Engineer: What surface of the target does this antibody Fv cover?

Analyst: A mostly helical face of a YlxR family protein from Ornithinimicrobium, plus nearby strand and loop residues. Every structure and effect here is a computational prediction judged at the interface, not a measurement.

Engineer: The target sequence is: MLLRVVARRDEATGRWILRPDERRRGAGRGAYVHPDPQCLQTAIARRAFGRALRLPAGSQTDASAVQERLEQQQE

The starting Fv, numbered sequentially along each chain, is: VH: EVQLVQSGAEVKKPGESLKISCKASGYTSKLYYIGWVRQMPGKGLEWMGIIILYKLNTRYSPSFQGQVTISADKSISTAYLQWSSLKASDTAMYYCARGLLTILAFDYWGQGTLVTVSS VL: DIQMTQSPSSLSASVGDRVTITCQASQDVGTFLNWYQQKPGKAPKLLIYDANVLHTGVPSRFSGSGSGTDFTLTISSLQPEDIATYYCQQSNYDSPSTFGQGTKVEIK

In the first round, does binding rise after heavy-chain S29->Y/light-chain Y49->A?

Analyst: No, predicted binding stays about flat. In CDR-H1, S29 hydrogen-bonds to target Q67 and E71; tyrosine instead bonds to E68 and lies against E68 and E71, apparently an even trade. Framework Y49 only grazes target R15. Neither mutation is kept.

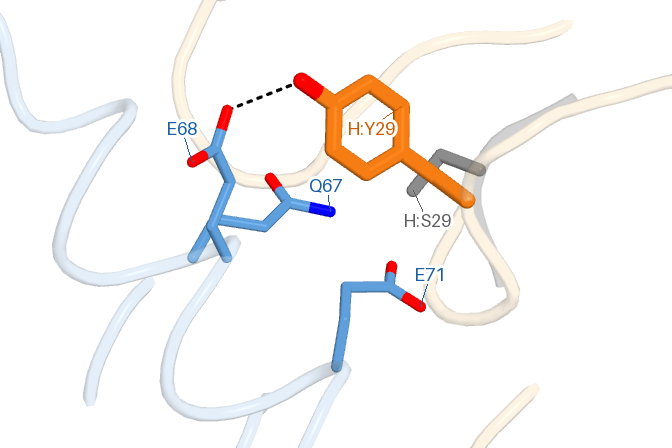
Heavy-chain S29->Y near Q67, E68 and E71, with the old side chain gray, the new orange and target residues blue. Only one of the repeated predictions is pictured each time, with dashes for its possible hydrogen bonds; some don't hold up in repeat predictions, and the text doesn't count them.

Engineer: Does heavy-chain L100->D/L101->P with light-chain F32->S strengthen or weaken the complex?

Analyst: It weakens the predicted complex, leaving no reliable pose. L101 in CDR-H3 covers target P37, and F32 in CDR-L1 covers target A45 and R47. Losing that nonpolar bulk may hurt, as may a charge at position 100, near target Q67.

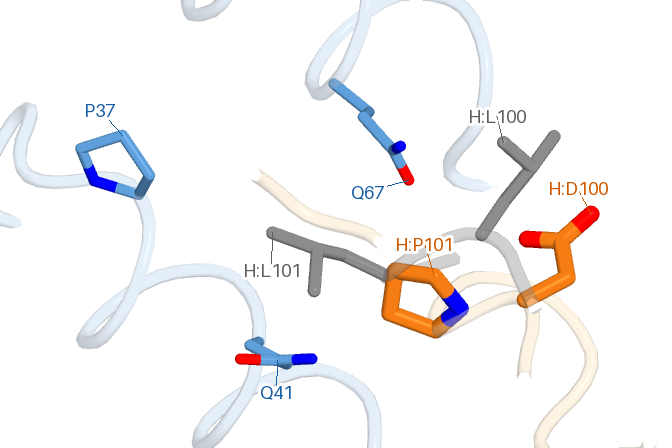
Heavy-chain L100->D/L101->P near target P37, Q41 and Q67.

Engineer: What would you expect from heavy-chain T102->V/light-chain G30->Y?

Analyst: Probably stronger binding; this becomes the running best. In CDR-H3, valine gives up threonine's side-chain hydrogen bond to target Q67, keeps the backbone one, and adds L40 to its contacts with I44 and A63. That patch seems to suit a methyl over a hydroxyl. In CDR-L1, Y30 rests on target R47 where glycine offered nothing, so either mutation could be responsible.

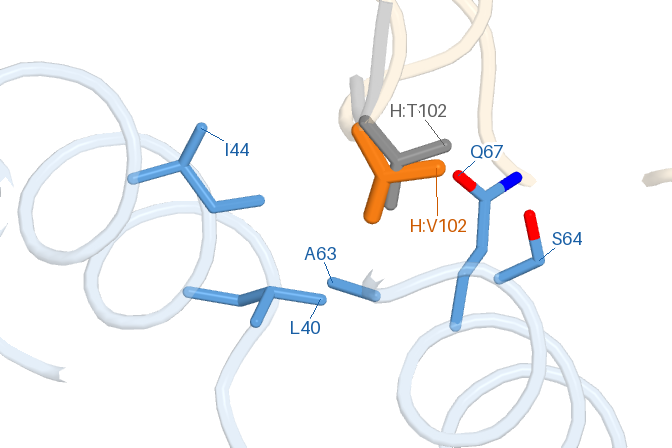
Heavy-chain T102->V among target L40, I44, A63 and Q67.

Engineer: Does heavy-chain Y54->H/L101->S with light-chain F32->M improve binding, or is it a liability?

Analyst: It's a major predicted liability, with no dependable pose. Y54 in CDR-H2 and L101 both lean on target P37, and smaller, more polar replacements plausibly cover it poorly. Methionine also removes the ring beside target R47.

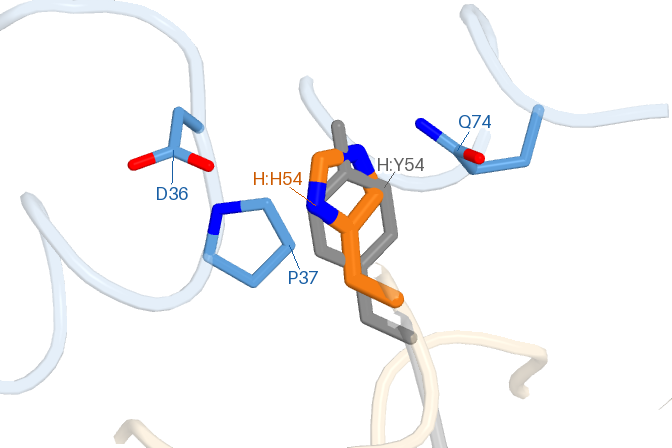
Heavy-chain Y54->H near target D36, P37 and Q74.

Engineer: Does binding rise after heavy-chain L31->F/K55->Y with light-chain S95->K?

Analyst: No, it is predicted to stay about level, so the running best stands. In CDR-H1, F31 retains leucine's packing on target P37, L70 and E71 but loses Q67 and Q74. In CDR-H2, Y55 hydrogen-bonds to target D36, which lysine hardly reached, and meets P37 and Q38. Heavy-chain N57 loses its bond to target Q38, so gains and losses may cancel. Position 95, in CDR-L3, makes no lasting contact.

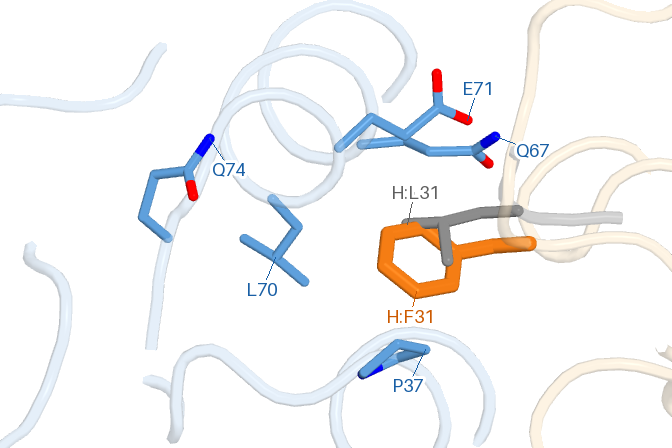
Heavy-chain L31->F near target P37, Q67, L70 and E71.

Engineer: Does heavy-chain L31->F/L101->I with light-chain D94->L strengthen or weaken the complex?

Analyst: It strengthens it in the prediction, giving a new running best. F31 sits as in the previous round. I101 keeps target P37 and trades a backbone bond to Q67 for packing on Q41. In CDR-L3, L94 exchanges a salt bridge with target R46 for packing on T42, A45 and R46. Burying surface may outweigh an exposed charge pair, though no mutation is isolated.

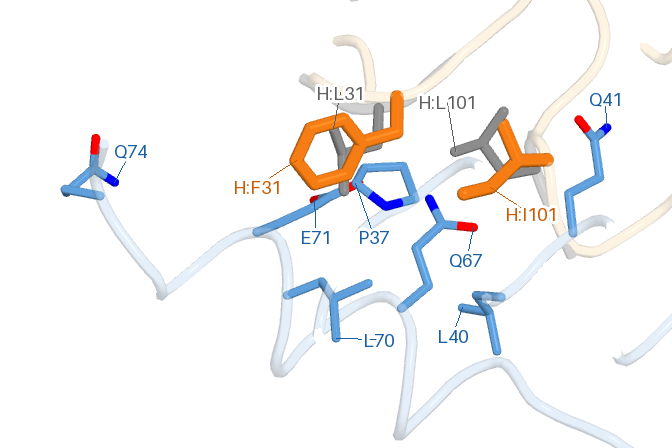
Heavy-chain L31->F/L101->I near target P37, Q41, L70 and E71.

Engineer: What should heavy-chain F31->L/Y54->V with light-chain D50->N do?

Analyst: Probably weaken binding greatly. In the running best, D50 in CDR-L2 forms a salt bridge with target R15 and hydrogen-bonds to Q60; neutral asparagine retains only the backbone bond to Q60. V54 still touches target P37 but loses tyrosine's packing and hydrogen bond at Q38. L31 regains target Q67, evidently without compensating.

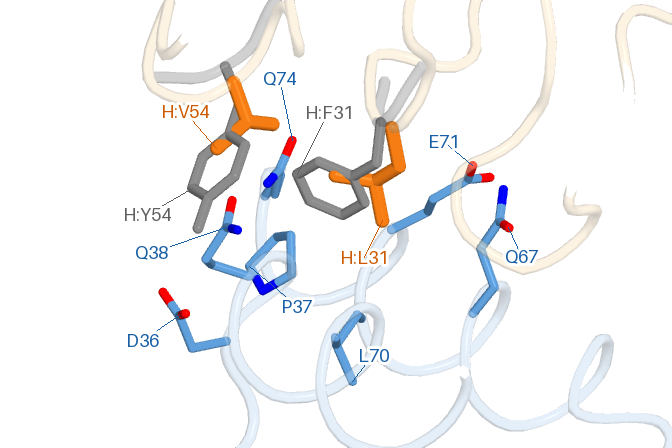
Heavy-chain F31->L/Y54->V near target P37, Q38, Q67 and L70.

Engineer: Is light-chain D50->G/N92->S an improvement or a liability?

Analyst: A severe liability, as modelled. Glycine likewise loses the bridge to target R15 and the side-chain bond to Q60. N92 in CDR-L3 only brushes target A45, so the missing carboxylate is the likelier cause.

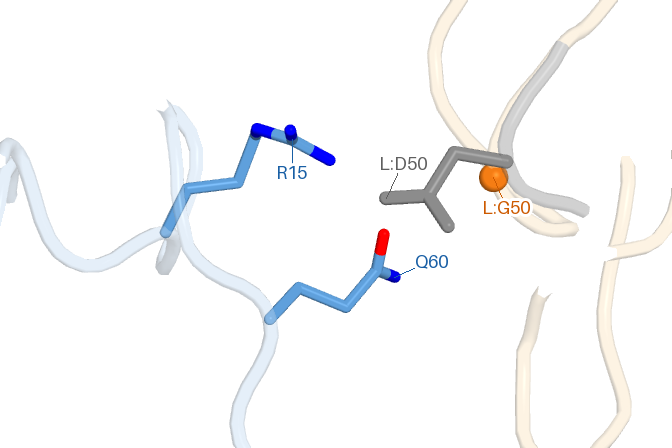
Light-chain D50->G near target R15 and Q60.

Engineer: Does binding rise after heavy-chain F31->G/Y33->F with light-chain D50->E?

Analyst: No, predicted binding falls steeply, and the pose becomes uncertain. Glycine removes the ring covering target P37, L70 and E71, while CDR-H1 position 33 loses a hydroxyl near target Q41. Glutamate preserves the charge but may be too long; the causes can't be separated.

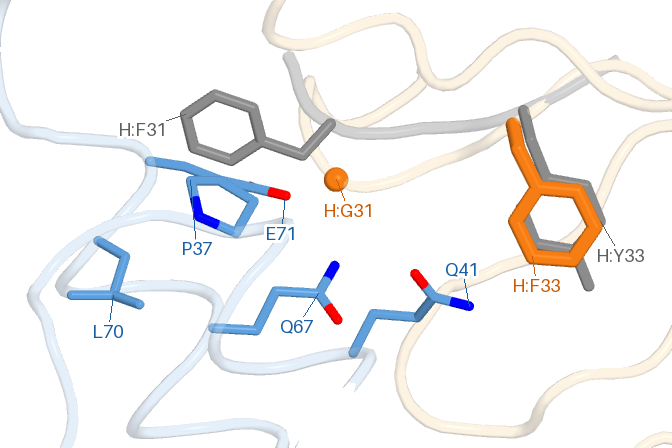
Heavy-chain F31->G/Y33->F near target P37, Q41, L70 and E71.

Engineer: Does heavy-chain I101->Q/V102->W with light-chain Y93->D strengthen or weaken the complex?

Analyst: The computed complex weakens sharply, with no trustworthy placement. Tryptophan may overfill valine's niche among target L40, I44 and A63. Polar replacements for I101 and CDR-L3's Y93 could also spoil their packing on target Q41.

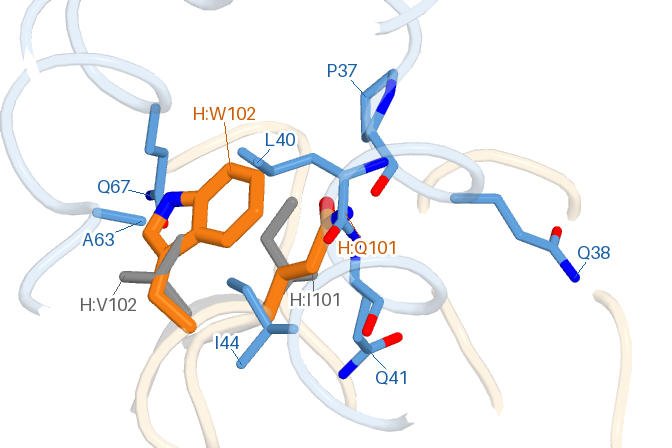
Heavy-chain I101->Q/V102->W, overlaid on the earlier pose, near target P37, Q41 and I44.

Engineer: What do you expect from heavy-chain F31->M/Y54->Q/V102->E?

Analyst: Probably much weaker binding; no convincing pose emerges. Glutamate would put a charge against target L40 and I44, where burial is costly, and the rings at 31 and 54 disappear from around target P37.

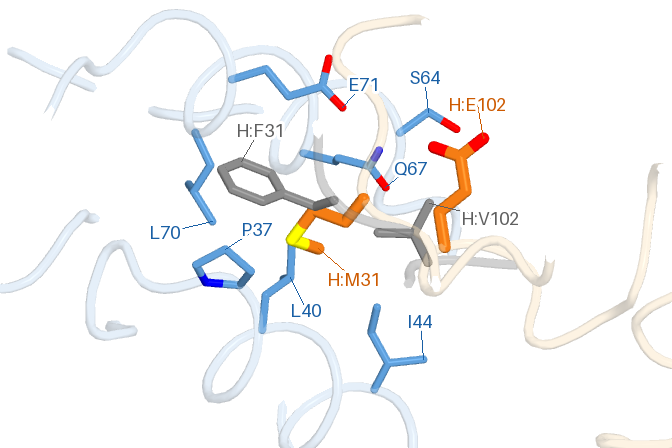
Heavy-chain F31->M/V102->E, overlaid on the earlier pose, near target P37, L40, I44 and L70.

Engineer: Does heavy-chain Y27->N/Y54->R help or hurt?

Analyst: It is predicted to hurt badly. Arginine, like valine, keeps target P37 but loses Q38, suggesting that tyrosine fits this spot better. Y27 has no stable target contact, though it might support CDR-H1.

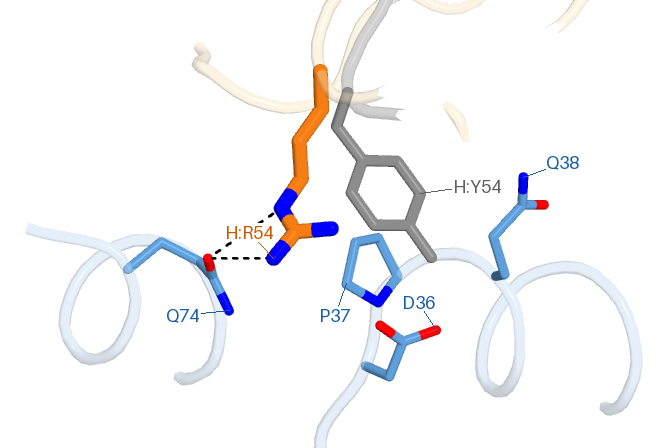
Heavy-chain Y54->R near target D36, P37 and Q38.

Engineer: Does binding rise after heavy-chain K30->R/I101->L?

Analyst: No, the prediction is roughly flat, and neither is kept. In CDR-H1, lysine only skims the target, whereas R30 forms a salt bridge with E75 and bonds to the backbone of E71 and Q73. That target tail may be too mobile to reward them. L101 matches isoleucine's contacts.

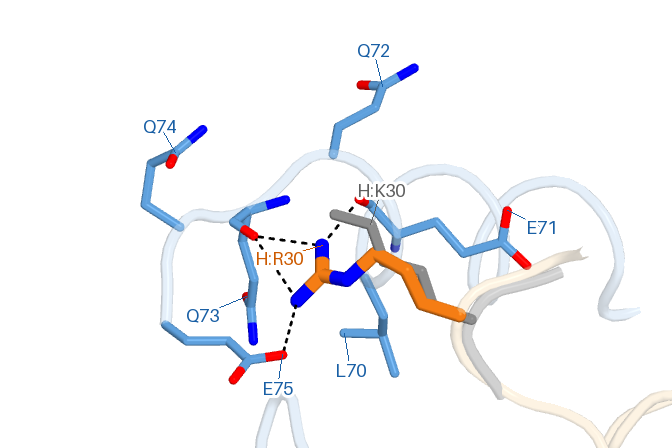
Heavy-chain K30->R near target E71, Q73 and E75.

Engineer: Does heavy-chain K55->Y/light-chain S91->N strengthen or weaken the complex?

Analyst: It strengthens the modelled complex and becomes the running best. Y55 again turns lysine's glancing contact into a hydrogen bond with target D36 and packing on P37 and Q38. Position 91 in CDR-L3 stays off the target, so tyrosine is the likelier contributor, though it brought no net gain in earlier company.

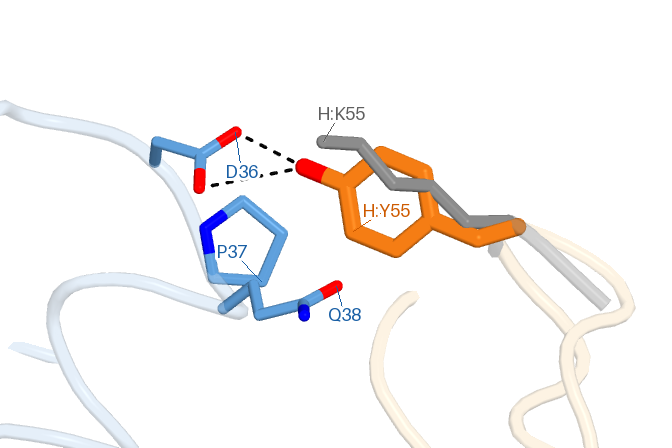
Heavy-chain K55->Y near target D36, P37 and Q38.

Engineer: What would heavy-chain I52->F/L100->V with light-chain S95->K do?

Analyst: Probably strengthen binding, and it is carried forward. In CDR-H2, F52 reaches target P37 and Q38, which isoleucine didn't. Heavy-chain Y33 gains hydrogen bonds to target Q38 and Q41, while Y55 shifts from P37 toward D36. V100 and K95 make no persistent contact, so the added ring plausibly helps, though indirect effects remain possible.

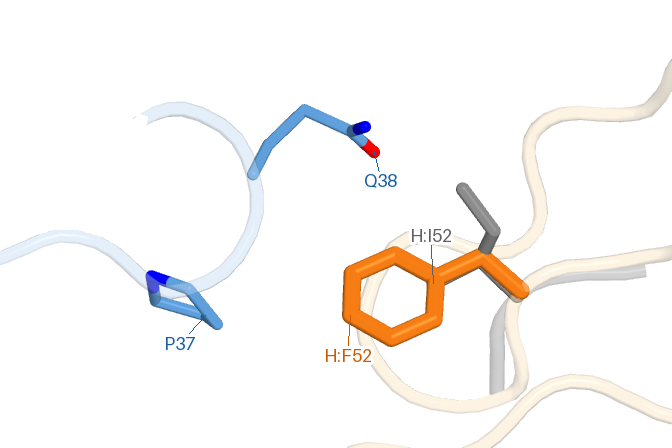
Heavy-chain I52->F near target P37 and Q38.

Engineer: Which design is best overall?

Analyst: That last one, predicted to bind far better than the start, with a confident interface: VH: EVQLVQSGAEVKKPGESLKISCKASGYTSKFYYIGWVRQMPGKGLEWMGIIFLYYLNTRYSPSFQGQVTISADKSISTAYLQWSSLKASDTAMYYCARGVIVILAFDYWGQGTLVTVSS VL: DIQMTQSPSSLSASVGDRVTITCQASQDVYTFLNWYQQKPGKAPKLLIYDANVLHTGVPSRFSGSGSGTDFTLTISSLQPEDIATYYCQQNNYLKPSTFGQGTKVEIK

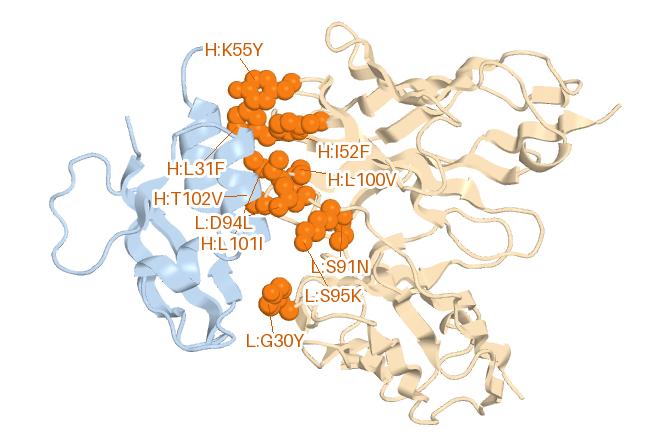
The final complex, target pale blue and binder pale orange, with changed side chains as orange spheres.

Engineer: What does this target want from a binder?

Analyst: The predictions favor aromatic rings around target P37 and Q38, from heavy-chain F31, F52, Y54 and Y55, with Y33 supplying hydrogen bonds. They favor isoleucine or leucine at heavy-chain 101, and compact, nonpolar V102 against target I44 and A63. Light-chain Y30, F32 and L94 cover target A45 through R47, Y93 covers Q41, and D50 pairs with R15 and Q60.

They disfavor removing that aspartate, replacing heavy-chain Y54, polar residues at heavy-chain 101, and bulk or charge at 102, although all those mutations came in combinations. Extra polar contacts with the target's tail bring no evident predicted gain.